Nanobody interface swaps against UPF0310 protein CBF30_03365

The target is UPF0310 protein CBF30_03365, from Enterococcaceae. The site is formed mostly by loops, with contributions from helix and strand, and mixes charged, polar and hydrophobic side chains.

Target sequence: MNATRYWIGVASYDHVSTGVKQQFCQVCHGKSTPLNRMNTGDWLIYYSPKYHFKDSEPYQHFTALGQILDAAAYQVEMAPHFLPFRRDVRYRKNITPLALSFVQQHPLWSEYQSRLRFGHFEIPHELFALIGKELTKYK

Starting nanobody (VHH) sequence: QVQLQESGGGLVQPGGSLRLSCAASGTISIENFAGWYRQAPGKERELVASIFKDDDTEYAESVEGRFTISRDNVKNTLYLQMNSLKPEDTAMYYCRDFGTNSWGQGTQVTVSS

Backbone model:
């Protein structure tokens, strides 16, 4: 029996929105290894540094919350030379994006801030619960 | 060997109804996670409806209230009841088993006056 793990992934909000509508996640420029590290039933929170990929202005919100489905990673063709891997996710409905500044007030976050540049990383349950509660408080 | 087979498509007038079936065979079991997708000419394939292991369901906004996904685990069959059909529902409809990432061959639905 595997203990549930909790993850943050990083992508612009427009990319996150597509994945939410199509029930998938894609991280780290489409690599398979980060997806394979997540177990069925693990939770994923998305952080979006920008609203659109090409924006010059920051957005810096947590934008999605979902659970990894019991399915293996699979490859898709998005462009002739871009064949990213995806994994199926059941996303929570009716979330409200949460500003990074709210989470930065919590002492535990200081250990994880720099990891946002890696694009996908594990977090402790306490951070997951903090962020997840705020994402879903206005359901 | 085809392990997912859609049926029930056809030509129907606007406002009509169709019921699609997706029979699973071999090692595929639809009791976990499954869904219906559709693809209209010149458009990307889109998720229309999904059903989860706990029998909870989700729908694309464009079909919510009109389509109902269901399954019969004894018959190993996934269904899509489509009511109040509109011309924009015209597409090839595919079932997918998420666990194996298996797709059926599709069944055509055409809504035309």
């Amino acid at each position: 029996m595997n203990a549930t793990r909790y993850w943050i992934g990083v992508a612009s909000y427009d990319h996150v929105s597509t994945g939410v509508k199509q029930q998938f996640c894609q991280v780290c420029h489409g690599k398979s290894t980060p997806l394979n590290r997540m177990n069925t039933g693990d939770w994923l929170i998305y952080y979006s540094p920008k609203y659109h990929f090409k924006d010059s202005e920051p957005y810096q919100h947590f934008t999605a919350l979902g659970q990894i489905l019991d399915a293996a990673a699979y490859q898709v063709e998005m462009a002739p030379h871009f064949l990213p891997f995806r994994r199926d996710v059941r996303y929570r409905k009716n979330i409200t994006p949460l500003a990074l500044s709210f989470v930065q007030q919590h002492p535990l976050w200081s250990e994880y801030q720099s990891r946002l540049r890696f694009g996908h990383f594990e977090i402790p349950h306490e951070l997951f619960a903090l962020i997840g509660k705020e994402l879903t408080k206005y359901k | 060997q085809v392990q997912l087979q859609e049926s029930g498509g056809g030509l129907v007038q606007p406002g009509g109804s169709l019921r699609l079936s997706c029979a699973a065979s071999g090692t595929i079991s639809i009791e976990n996670f499954a869904g219906w997708y559709r693809q209209a000419p010149g458009k990307e394939r889109e998720l229309v409806a999904s059903i989860f292991k706990d029998d909870d369901t989700e729908y694309a906004e464009s079909v919510e209230g009109r389509f109902t996904i269901s399954r019969d685990n004894v018959k190993n069959t996934l269904y899509l009841q489509m009511n109040s059909l509109k011309p924009e529902d015209t597409a090839m409809y595919y079932c997918r088993d998420f666990g194996t990432n298996s797709w059926g061959q599709g069944t055509q639905v055409t809504v035309s006056s």

All structures and effects on binding described here come from computational prediction, not from laboratory measurement. Residues are numbered sequentially along each chain, without an antibody numbering scheme, and every swap is in the binder.

At the start, binder D54 and D56 in CDR2 form salt bridges with target R90, and binder R96 in CDR3 pairs with target D88. Binder F33, F52 and F98 gather around target L69, while binder S50 and framework residue L47 meet the target's Q22 and Q23 patch.

1. What N to Y at position 32, F to W at position 33 and D to N at position 54 produce is much weaker predicted binding than the starting design shows. Originally, F33 in CDR1 rests on target L69 and D70, and its neighbor N32 grazes D70. The mutant cannot be placed with confidence, so either added CDR1 bulk or the lost charge opposite target R90 could be responsible.

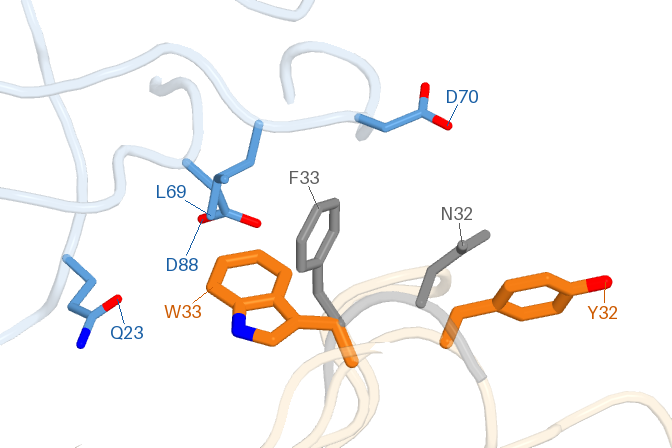
F to W at position 33 and N to Y at position 32 near target L69 and D70, with old side chains gray, new ones orange and target residues blue. Throughout, dashed lines are the polar contacts of just the one model drawn; the text follows the consensus of the predictions, so the two can differ.

2. Modeling suggests that D to N at position 56 with N to R at position 101 greatly loosens binding versus the running best, still the starting design. The swaps neutralize a partner of target R90 and lengthen a CDR3 side chain that lies against target Y74. No reliable pose emerges to show which matters more.

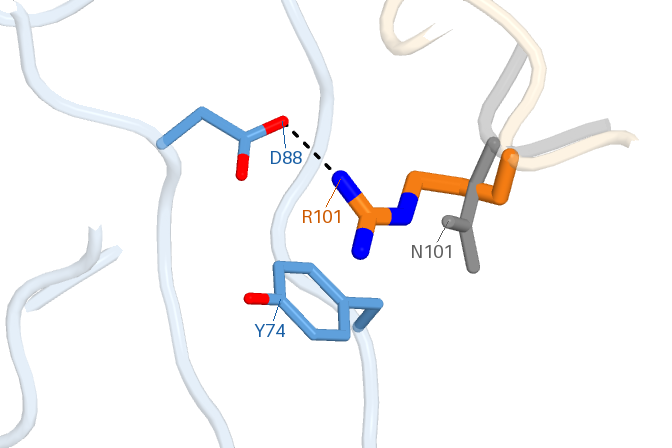
N to R at position 101, with target Y74 and D88.

3. D to T at position 54 with G to S at position 99 is predicted to make a much looser binder. Threonine cannot keep the salt bridge to target R90, and serine adds a side chain where CDR3 skims target D70, A71 and A72. Both are plausible costs, but the mutant's placement is uncertain.

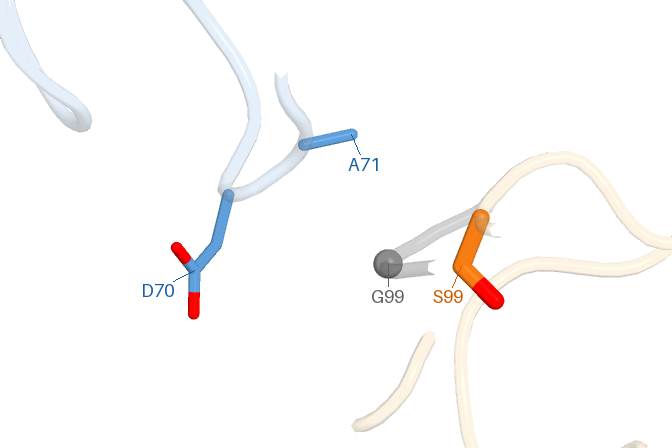
G to S at position 99, with target D70 and A71.

4. The mutant with E to D at position 58 and F to R at position 98 looks, in the model, like a far better binder and becomes the running best. In CDR2, E58 merely leans on target K93, whereas the shorter D58 forms a salt bridge with it and hydrogen bonds to target Q23. In CDR3, F98 lies against target L69 and D88, whereas R98 pairs with the D88 charge and also hydrogen bonds to Q23. Replacing simple packing with matched polar contacts probably explains the gain, though neither swap is tested alone.

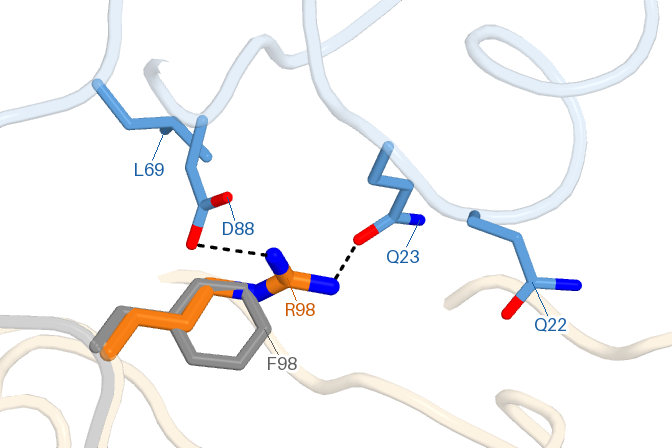
F to R at position 98, with target Q23, L69 and D88.

5. For predicted binding, F to L at position 52, D to S at position 54 and D to N at position 58 are together very harmful. They remove a CDR2 ring that covers target L69 and R90, along with negative charges facing target R90 and K93. The model gives no dependable picture of the new contacts.

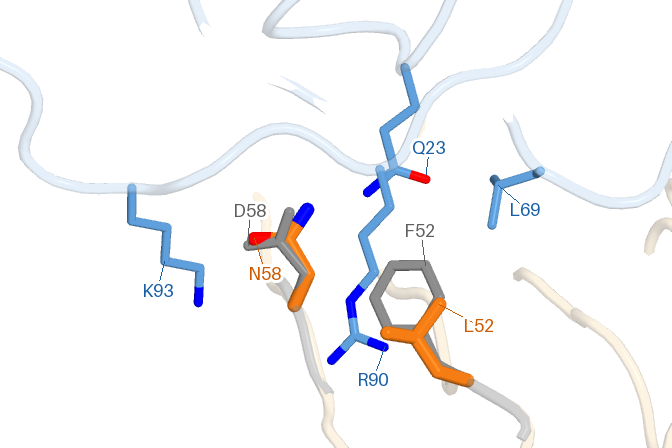
F to L at position 52 and D to N at position 58, laid onto the earlier pose, with target Q23, L69, R90 and K93.

6. What S to R at position 50 and R to I at position 98 produce is weaker computed binding. Binder R50 keeps serine's hydrogen bond to target Q23 and reaches the backbone of target V89, but I98 only touches target D88, without a salt bridge. The pose shifts, and binder D58 leaves target Q23 and K93 to replace binder D54 at target R90. The new contacts apparently fail to repay these losses.

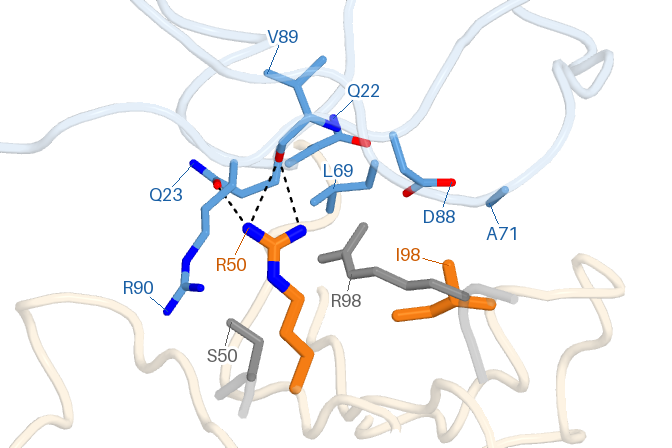
R to I at position 98 and S to R at position 50, with target Q23, D88, V89 and R90.

7. The modeled complex suggests that D to T at position 56 with D to H at position 58 greatly loosens binding. Binder T56 offers target R90 a hydrogen bond in place of a salt bridge. Binder H58 only rests against target Q23, giving up the hydrogen bond there and the pairing with target K93, and binder R98 also loses its bond to Q23. Polarity alone seems a poor substitute for negative charge here.

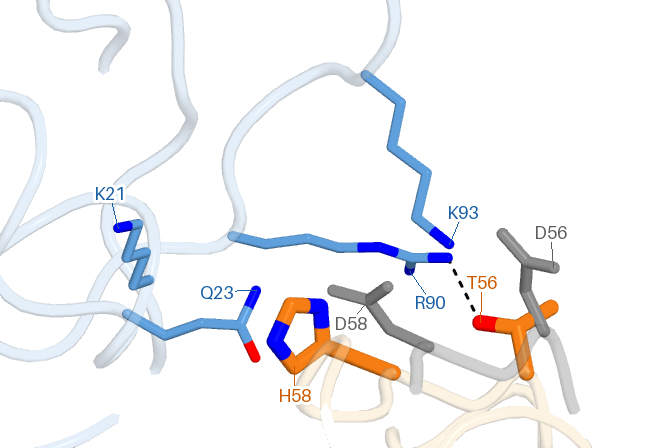
D to H at position 58 and D to T at position 56, with target Q23, R90 and K93.

8. I to S at position 28, F to L at position 52 and R to Y at position 98 are expected to make a much looser binder. I28 in CDR1 has no stable target contact, so suspicion falls on the smaller side chain over target L69 and the missing charge opposite target D88. Without a trustworthy pose, this remains an inference.

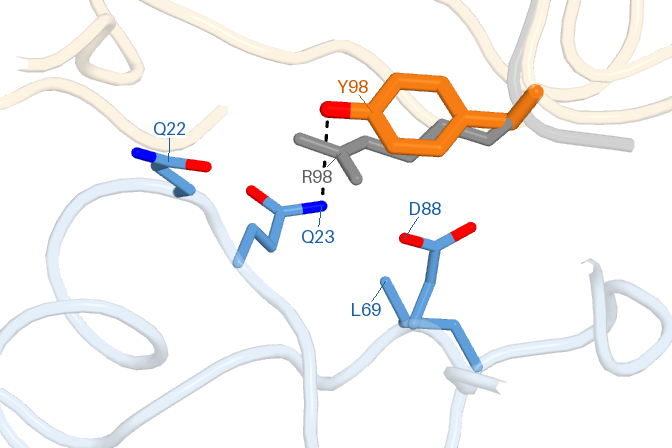
R to Y at position 98, with target Q23, L69 and D88.

9. The mutant with S to H at position 50, D to E at position 54 and D to E at position 58 is modeled as a far worse binder, with no settled pose. Both acids keep their charge, so their extra length may fit target R90 and K93 poorly. Alternatively, histidine may be too large to replace serine beside target Q23.

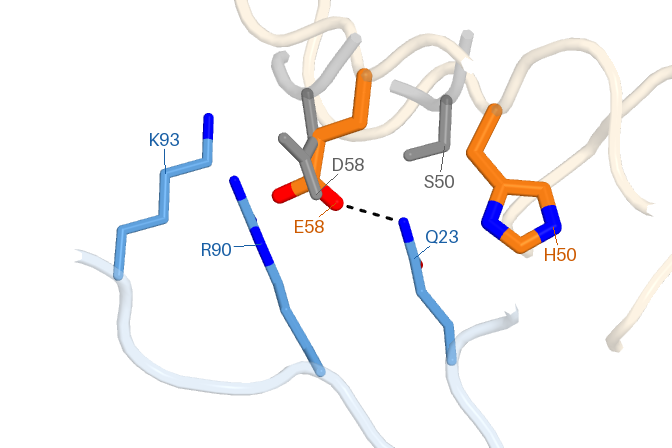
D to E at position 58 and S to H at position 50, with target Q23, R90 and K93.

10. For computed binding, F to I at position 52, D to F at position 54 and N to D at position 101 are strongly detrimental. Binder N101 only brushes target Y74 in the running best, so losing the ring and the acid that meet target R90 seems the likelier cause. The new contacts are unresolved.

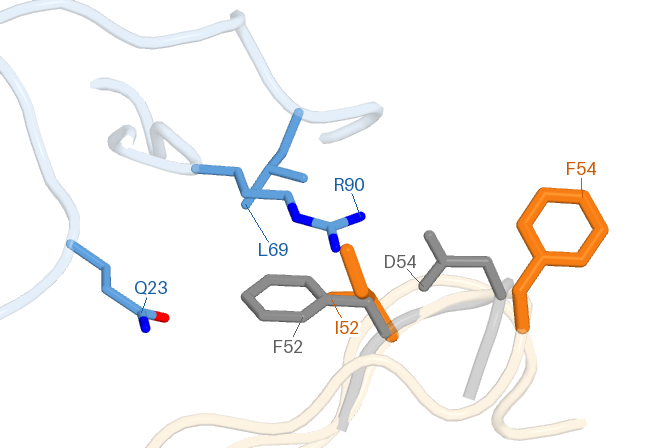
F to I at position 52 and D to F at position 54, laid onto the earlier pose, with target L69 and R90.

11. What D to N at position 54, D to E at position 56 and D to A at position 58 produce is much weaker predicted binding. Binder E56 keeps a salt bridge to target R90, but N54 scarcely reaches that arginine. Binder A58 gives up the bonds to target Q23 and K93, and the backbone hydrogen bond from binder L47 to target Q22 disappears. An acid at position 56 alone appears insufficient.

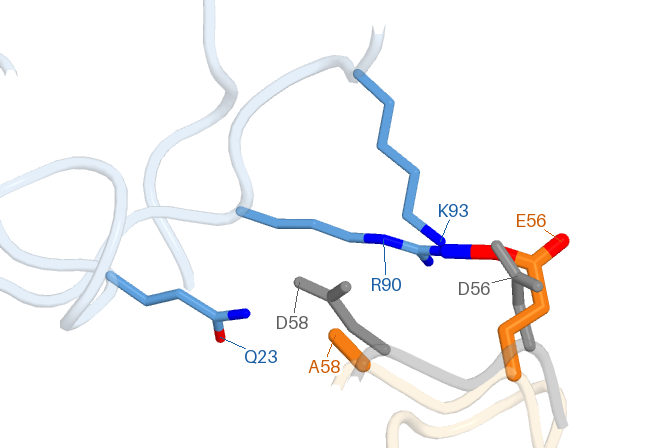
D to A at position 58 and D to E at position 56, with target Q23, R90 and K93.

12. Modeling suggests that F to Q at position 52, D to Y at position 54 and R to S at position 98 sharply loosen binding. The replaced side chains cover target L69 and pair with target R90 and D88. No convincing pose is found, perhaps because CDR2 and CDR3 lose anchors together.

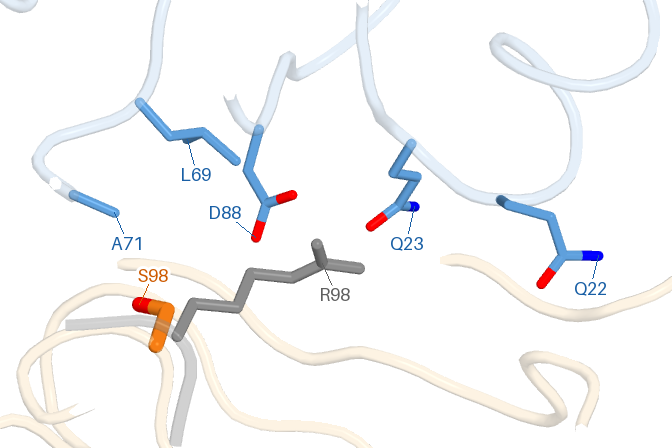
R to S at position 98, laid onto the earlier pose, with target Q23, L69 and D88.

13. S to D at position 50 with R to D at position 98 is predicted to make a far looser binder. Both original residues hydrogen bond to target Q23, and the arginine also pairs with target D88. The new acids may repel D88 or each other, although the pose is too uncertain to show this.

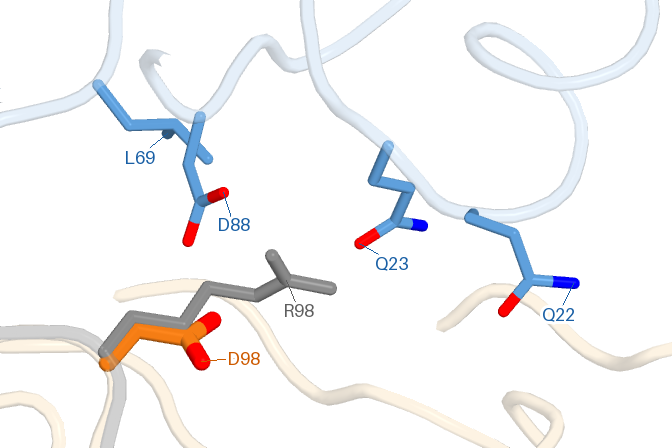
R to D at position 98, with target Q23, L69 and D88.

14. The mutant with S to Y at position 50, D to S at position 56 and G to F at position 99 looks like a much worse binder in the model. Binder Y50 hydrogen bonds to target D88 instead of Q23, S56 keeps only a hydrogen bond to target R90, and F99 lies on target D70 and A71. The pose shifts, pairing binder E44 with target R86 and binder K53 with target D70. These gains seem outweighed, as binder R98 loses its bonds to target Q23 and D88, and binder L47 its bond to target Q22.

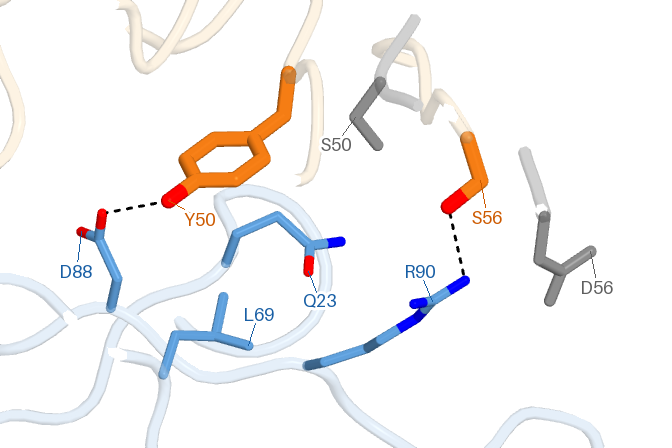
S to Y at position 50 and D to S at position 56, with target Q23, L69, D88 and R90.

15. For predicted binding, E to R at position 31, F to N at position 33 and G to R at position 99 are beneficial, and this mutant becomes the running best. Binder R99 forms a salt bridge with target D70, which glycine hardly reaches, and the unchanged binder K53 now pairs with D70 too. Before and after, position 31 makes no stable contact and position 33 only a marginal one. Engaging D70 is the likeliest explanation, but no swap is isolated.

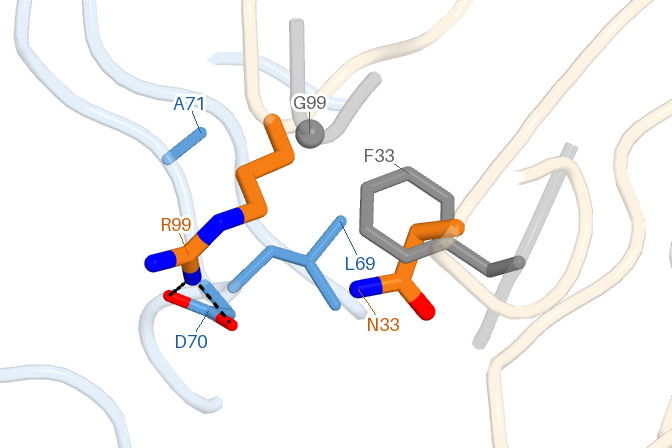
G to R at position 99 and F to N at position 33, with target L69, D70 and A71.

16. What N to G at position 33, F to Q at position 52 and R to N at position 98 produce is much weaker modeled binding than the running best shows. Binder G33 makes no lasting contact, Q52 meets target L69 but no longer R90, and N98 lacks arginine's bonds to target Q23 and D88. Binder L47 and S50 also lose their hydrogen bonds to target Q22 and Q23, respectively. New framework contacts with target K21 and Q22 apparently do not compensate.

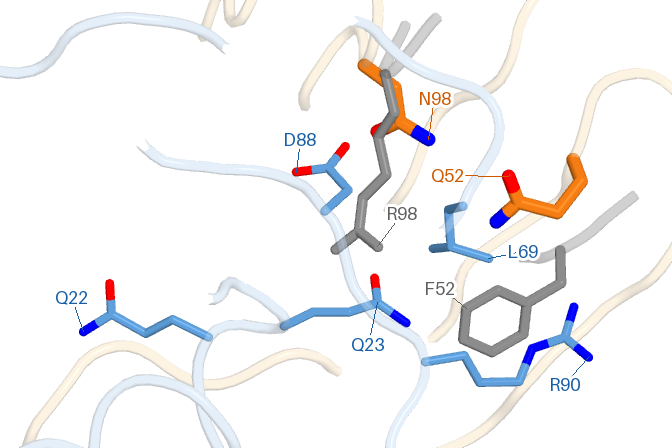
R to N at position 98 and F to Q at position 52, with target Q23, L69, D88 and R90.

The best design overall is mutant 15, which also carries the swaps of mutant 4 and is predicted to bind far better than the starting design.

Final sequence: QVQLQESGGGLVQPGGSLRLSCAASGTISIRNNAGWYRQAPGKERELVASIFKDDDTDYAESVEGRFTISRDNVKNTLYLQMNSLKPEDTAMYYCRDRRTNSWGQGTQVTVSS

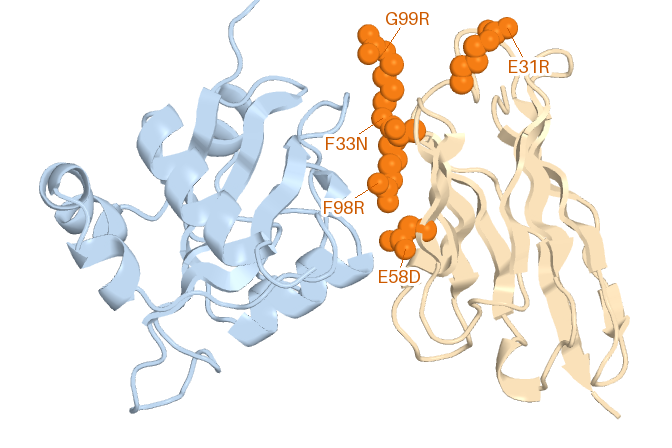
The final complex, with the target pale blue, the binder pale orange and side chains that differ from the start as orange spheres.

The predictions favor a binder whose charges complement this site. Aspartates at binder positions 54 and 56 face target R90, and another at 58 meets target K93 and Q23. Binder R96 and R98 pair with target D88, and binder K53 and R99 with target D70. Around these, the favored design keeps a small hydrogen-bonding serine at 50 for target Q23, an aromatic ring at 52 over target L69 and R90, and leucine at 47 against target Q22 and Q23. It needs no ring at 33.

Because the swaps always come in combination, the case for any single position is indirect. Even so, the predictions consistently disfavor mutants that neutralize the CDR2 aspartates, enlarge binder S50, or replace binder F52 or R98, even when new contacts form elsewhere.